Engineer: The target is a glutathione transferase from Williamsia, possibly just one domain of it: MNEKVFHIAFADDWEGAQRFGEYEVSTRGKTLDDVGYIHATTEDKICQTASTVYQDAGLPLVALVIDCQALRAAGGSIAWDDHEQQAAPHAQRPRIMGPLPVDSDVVEPHTLVETSPGEWILG

The starting binder is a nanobody, numbered sequentially along its chain: QVQLQESGGGLVQAGGSLRLSCAASGGTSLIAQMAWFRQAPGKAREFAAGIILIIGRTDYEDSVKGRFTISRDNAKNTMYLQMNSLKPEDTAVYYCAALLDYVDFSRISLSDVDYWGKGTQVTVSS

Co-folded model of the target and the binder:
């Protein structure tokens, strides 16, 4: 089963990565070097993350849909950490431990649009 | 592996001030949000104040808003809670909390917290 993880990016940061061949931005413009990883989430937490971190940014967003198998095949890695007290599979939190390739087999951008305050959809 | 150590609790008269500290160690780069919870005698532990570390945005429970201020010193991996105009109803054990992912503080629950401190007692006398 192919698992997907999601990263919320400013559209301009993803567009800029096309020129450099890889994407190295984590949350709100902080870089991989600043944070140590690229923040990722599961599909069910996209709206919460967008509302919590990005709602006041006023800039176009994309959700980068990342194929976990394809990323690993390209030499990348994803760390998963569980909530220590709950050890439930649904509590796992992904982190991308290196840059993302600008490769459509690995990363597919989808427009992320706020349709009403606090409500977001993927295009 | 994140460890949280609170300090700064004590006894203070109503109208007084206290500053709590929470020092974080071990895996601190993984922390997305930090918060203070408090538990008054005979009551449930409840959210008091929180901070989203990457953007510095803070949020407060209504009864402490305007009186409590949360801040962080990134170089020291330490979060602070400045408590002014203290009231007897602020008497509680105050717990430092660390979260490894983002949650809306208005909907935060105890199960969202990944690491807890051991707590520090604040007692406000009339």
């Amino acid at each position: 089963m192919n698992e997907k993880v999601f990263h919320i990016a400013f559209a301009d940061d993803w567009e800029g990565a096309q020129r450099f061949g890889e994407y190295e931005v984590s949350t709100r413009g902080k870089t991989l070097d600043d944070v140590g990883y690229i923040h990722a989430t599961t599909e069910d937490k996209i709206c919460q993350t967008a509302s919590t971190v990005y709602q006041d940014a006023g800039l176009p967003l994309v959700a980068l849909v990342i194929d976990c198998q394809a990323l690993r095949a390209a030499g990348g890695s994803i760390a998963w950490d569980d909530h220590e007290q709950q050890a439930a599979p649904h509590a796992q939190r992904p982190r991308i431990m290196g840059p993302l390739p600008v490769d459509s087999d690995v990363v597919e951008p989808h427009t992320l649009v706020e349709t009403s305050p606090g409500e977001w959809i993927l295009g | 592996q994140v460890q949280l150590q609170e300090s700064g609790g004590g006894l203070v008269q109503a109208g007084g001030s206290l500053r709590l500290s929470c020092a974080a160690s071990g895996g601190t780069s993984l922390i997305a949000q930090m918060a203070w919870f408090r538990q008054a005698p005979g009551k449930a532990r409840e959210f008091a104040a929180g901070i989203i570390l990457i953007i510095g945005r803070t949020d407060y429970e209504d009864s402490v808003k305007g009186r409590f201020t949360i801040s962080r010193d990134n170089a020291k991996n330490t979060m602070y809670l400045q408590m002014n105009s203290l009231k007897p109803e602020d008497t509680a054990v105050y717990y430092c909390a660390a979260l490894l992912d983002y949650v809306d503080f208005s909907r935060i629950s105890l199960s969202d917290v990944d690491y807890w401190g051991k707590g520090t007692q604040v007692t406000v006398s009339s």

How does it sit?

Analyst: All structures and binding effects here are computed and would need experimental confirmation. In CDR3, binder Y102 lies against target H39, T52 and V53, while D101 hydrogen-bonds to target H39 and D114 forms a salt bridge with target R93. CDR2 covers target T27, R28, K30 and T52, and L30 of CDR1 rests on target R95.

Engineer: Is V103->P likely to make the binder stickier?

Analyst: No, likely less sticky. The CDR3 valine rests against target Q48, and the mutant has no reliable pose. Proline may constrain the loop awkwardly.

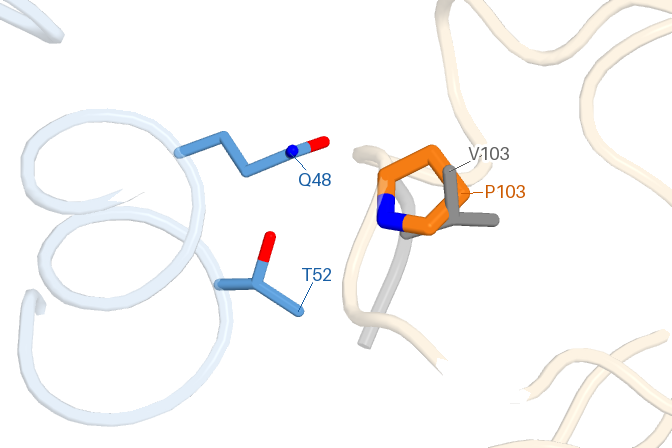
V103->P near target Q48 and T52, with the old side chain gray, the new one orange and target residues blue. Here and below, any dashes link polar atoms that lie close in one sampled model; the text counts only contacts that most of the models share.

Engineer: Tighter or looser binding after R57->F, Y102->W and Y115->F together?

Analyst: Looser, by prediction, with no settled placement. Phenylalanine cannot make R57's hydrogen bond to the target T52 backbone, and tryptophan may crowd Y102's site. Binder Y115 has no steady contact to lose. The effects can't be separated.

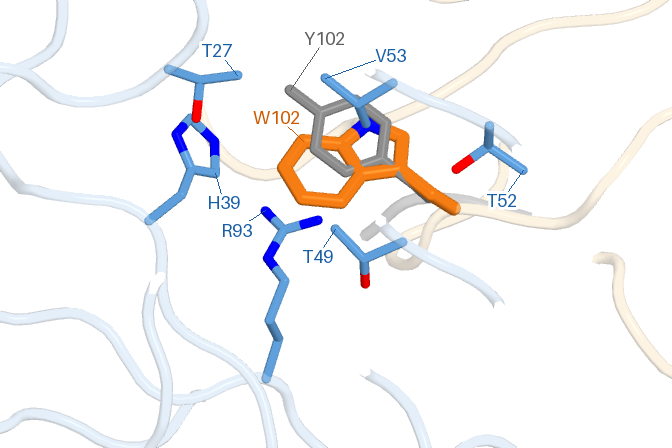
Y102->W among target T27, H39, T52, V53 and R93.

Engineer: Is the V103->S mutant predicted to bind more strongly?

Analyst: No, it appears to bind far more weakly, and its pose is uncertain. Serine offers target Q48 less nonpolar surface than valine or proline, which may explain the larger loss.

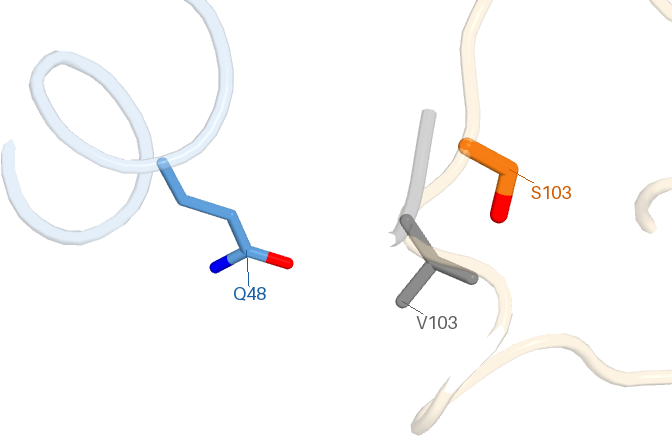
V103->S beside target Q48.

Engineer: If the binder carried Y102->K, would binding get stronger?

Analyst: No, it would be expected to weaken sharply, with no dependable pose. A flexible, charged chain probably cannot replace a flat ring against target H39, T52 and V53.

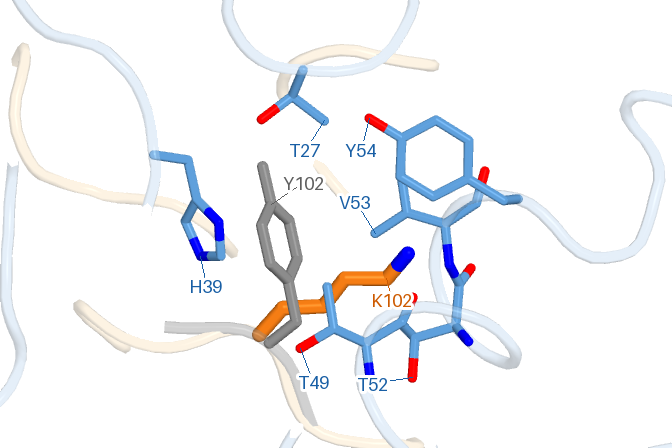
Y102->K laid onto the earlier pose, near target H39, T52 and V53.

Engineer: Is Y102->N harmful or helpful to the complex?

Analyst: Very harmful in the prediction, and the binder again can't be placed reliably. Asparagine is neutral, so charge alone can't be the problem. The site seems to need the ring's broad surface.

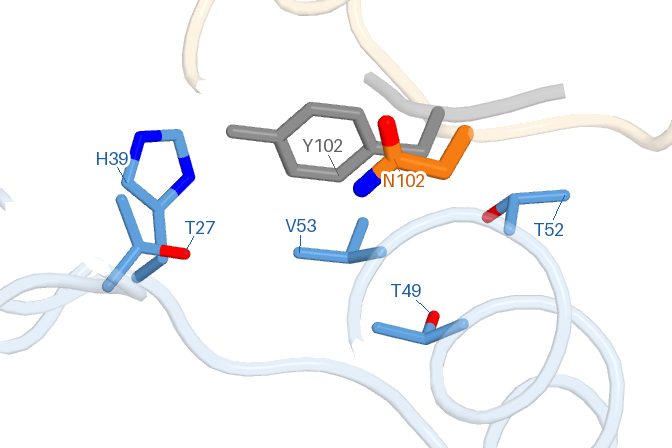
Y102->N near target H39, T52 and V53.

Engineer: Are S29->R, L30->I and D101->T together likely to make it stickier?

Analyst: No, likely much less sticky, with no convincing pose. Binder S29 only grazes target V35 and Y37, L30 leans on target R95, and D101 engages target H39 and R93. Losing an acid beside that arginine could matter, but no mutation is isolated.

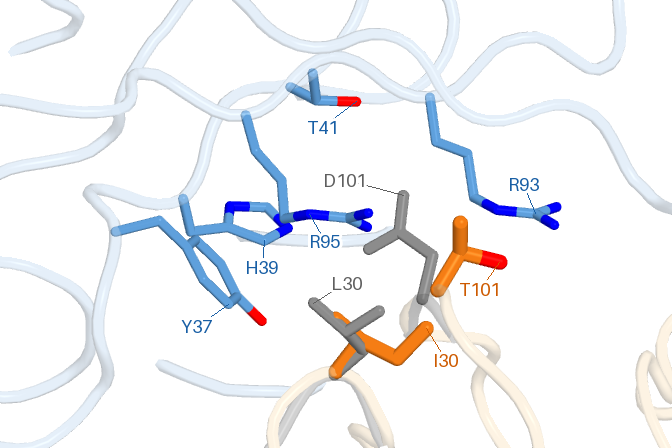
D101->T and L30->I laid onto the earlier pose, near target Y37, H39, R93 and R95.

Engineer: Tighter or looser after D112->S?

Analyst: Looser, as modelled. Neither residue at this CDR3 position touches the target steadily, so the contacts don't explain it.

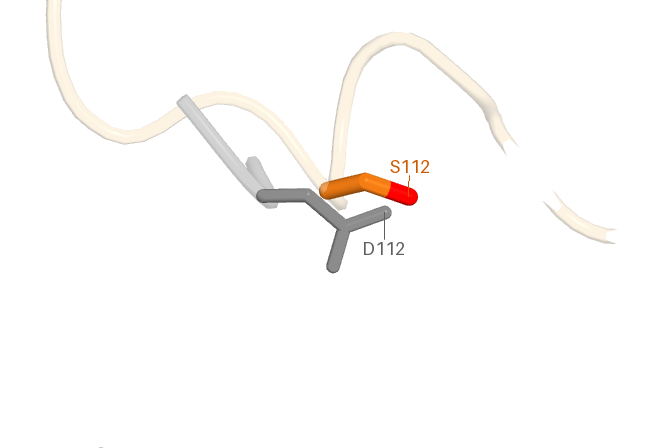
D112->S, with no target residue close enough to draw.

Engineer: Is the mutant with L53->D, I54->V and R107->T predicted to bind more strongly?

Analyst: Yes, it appears to, and it becomes the current lead. In CDR2, L53 has no steady partner, whereas D53 forms a salt bridge with target K30. V54 keeps I54's contact with that lysine but loses target T27. Binder position 107 makes no steady contact either way.

Elsewhere, binder S29 gains hydrogen bonds to target K30 and D34, L30 moves from target R95 to V35, and Y102 loses its packing on target H39. The charge pair is a plausible cause, though the mutations share the credit.

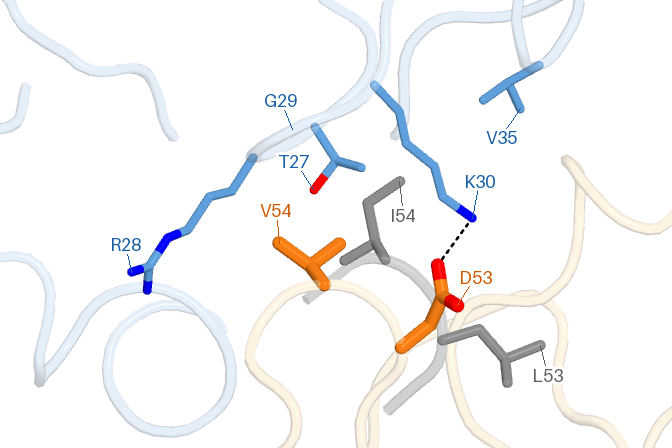
I54->V and L53->D near target T27, R28 and K30.

Engineer: If the current lead carried L30->I, Y102->I and S111->G, would binding strengthen?

Analyst: No, it should weaken greatly, and no clear pose emerges. In the lead, L30 meets target V35, Y102 covers target T27, T52 and V53, and S111 brushes target Q85 and Q86. Isoleucine may be a poor substitute for the ring, but the other mutations could contribute.

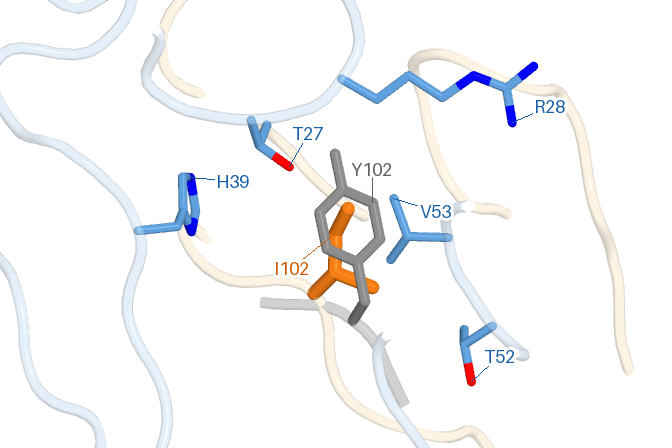
Y102->I near target T27, H39, T52 and V53.

Engineer: Are V54->A, Y102->D and S111->Q harmful or helpful?

Analyst: Harmful, by prediction, and the binder adopts a different pose. A54 loses target K30, and D102 keeps none of the tyrosine's contacts. Binder Q111 now hydrogen-bonds to target T27 and R93 and lies against target H39 and T49, which apparently doesn't compensate.

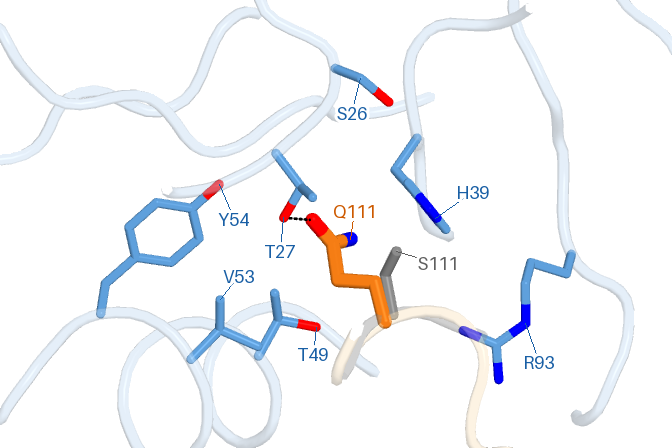
S111->Q near target T27, H39, T49 and R93, with the old binder laid onto the new pose.

Engineer: Is R57->G likely to make the lead stickier?

Analyst: No, likely less sticky. The arginine hydrogen-bonds to the target T52 backbone and pairs with target D56. Glycine reaches neither, and binder I55 also loses target V53. A long, positive side chain seems to suit this spot.

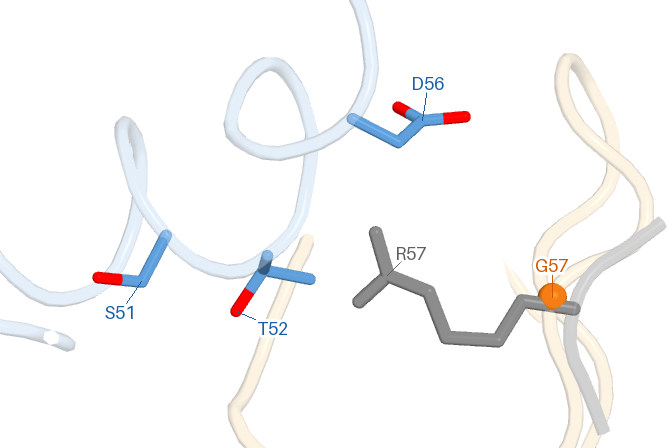
R57->G near target S51, T52 and D56.

Engineer: Tighter or looser after S29->G?

Analyst: Much looser in the prediction, with no trustworthy pose. This CDR1 serine bonds to target K30 through its own backbone and to the target D34 backbone through its hydroxyl. Glycine removes the hydroxyl and may make the loop too flexible.

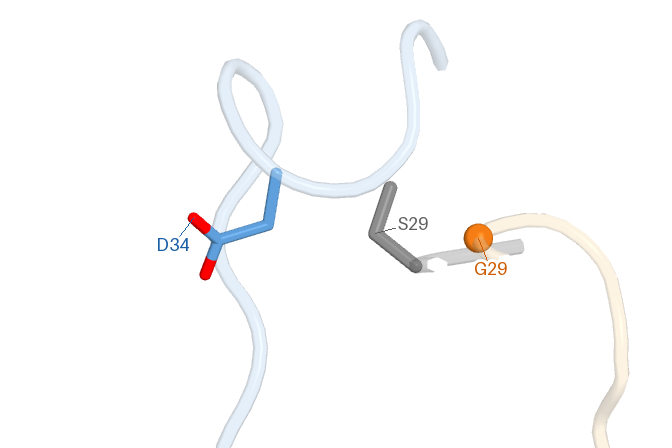
S29->G beside target D34.

Engineer: Is the mutant with I52->N, L100->S and Y102->K predicted to bind more strongly?

Analyst: No, it appears far weaker, and its placement is unresolved. Binder I52 only skims target T52, and L100 skims target Y37, H39, R93 and R95. Y102->K is already very costly alone in the starting design, so this says little about the other mutations.

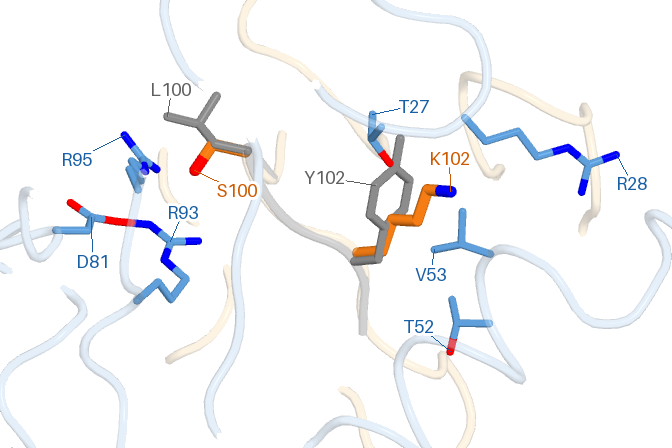
Y102->K and L100->S laid onto the earlier pose, near target T27, T52, V53, R93 and R95.

Engineer: If the lead carried A32->L, would binding get stronger?

Analyst: Yes, it is expected to, and this mutant becomes the current lead, keeping D53, V54 and T107. The CDR1 alanine hardly reaches target K30, whereas leucine settles against it, probably along the lysine's nonpolar stem. Binder Y102 also regains its packing on target H39.

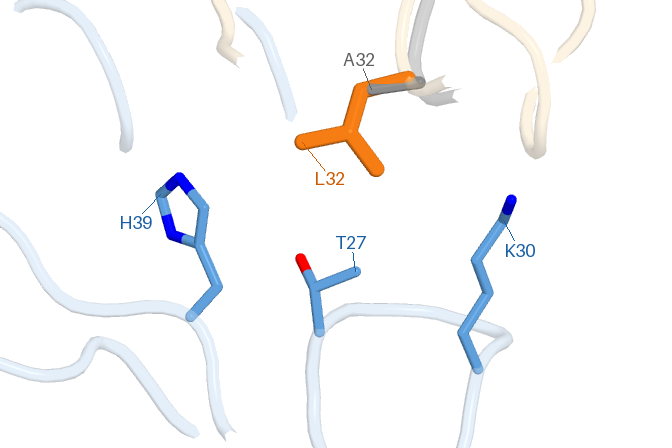
A32->L near target T27, K30 and H39.

Engineer: Are S29->L, R57->E and Y102->R harmful or helpful?

Analyst: Predicted to be very harmful, leaving no reliable pose. Leucine lacks S29's hydroxyl, and glutamate can't donate R57's hydrogen bonds to the backbone of target S51 and T52. Arginine replaces a tyrosine that now hydrogen-bonds to target T27 and, through its backbone, Q48. Any of these could be responsible.

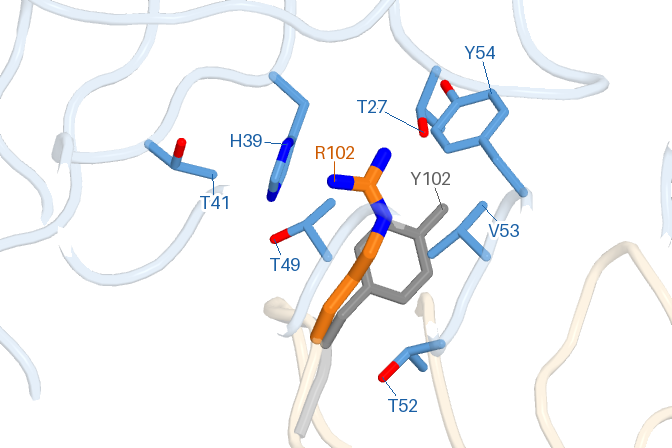
Y102->R laid onto the earlier pose, near target T27, H39, T52 and V53.

Engineer: Are S29->D, L30->N and Y102->K likely to make it stickier?

Analyst: No, likely far less sticky, with no firm placement. Aspartate may be repelled by target D34, and asparagine puts a polar group where L30 meets target V35 and Y37. Losing the Y102 ring could be enough by itself.

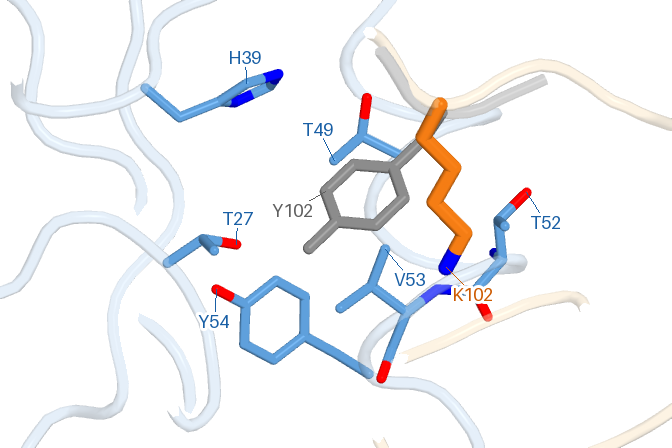
Y102->K laid onto the earlier pose, near target T27, H39, T52 and V53.

Engineer: Which design comes out best?

Analyst: The one carrying A32->L, L53->D, I54->V and R107->T: QVQLQESGGGLVQAGGSLRLSCAASGGTSLILQMAWFRQAPGKAREFAAGIIDVIGRTDYEDSVKGRFTISRDNAKNTMYLQMNSLKPEDTAVYYCAALLDYVDFSTISLSDVDYWGKGTQVTVSS

It is predicted to bind far better than the starting design, with moderate confidence in the interface.

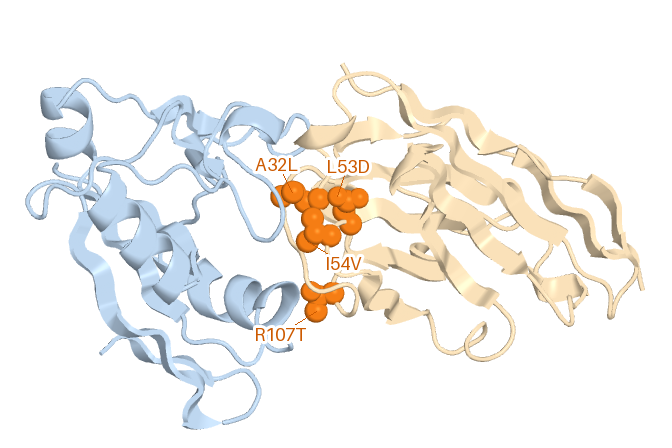
The final complex, with the target pale blue, the binder pale orange and side chains that differ from the start as orange spheres.

Engineer: So what does this target want from a binder?

Analyst: The predictions favor tyrosine at binder position 102, against target T27, H39, T52 and V53, with valine next door at 103. They favor surrounding target K30 with leucine at 32 and aspartate at 53, though that aspartate is never assessed alone. Serine at 29 and arginine at 57 supply hydrogen bonds to the target backbone. Binder L30 on target V35 and Y37, and the acids D101 and D114 beside target R93, also belong to the interface, with their individual worth untested.

The predictions argue against lysine or asparagine at 102, proline or serine at 103, and glycine at 29 or 57. They also favor keeping binder D112, even though it makes no steady contact.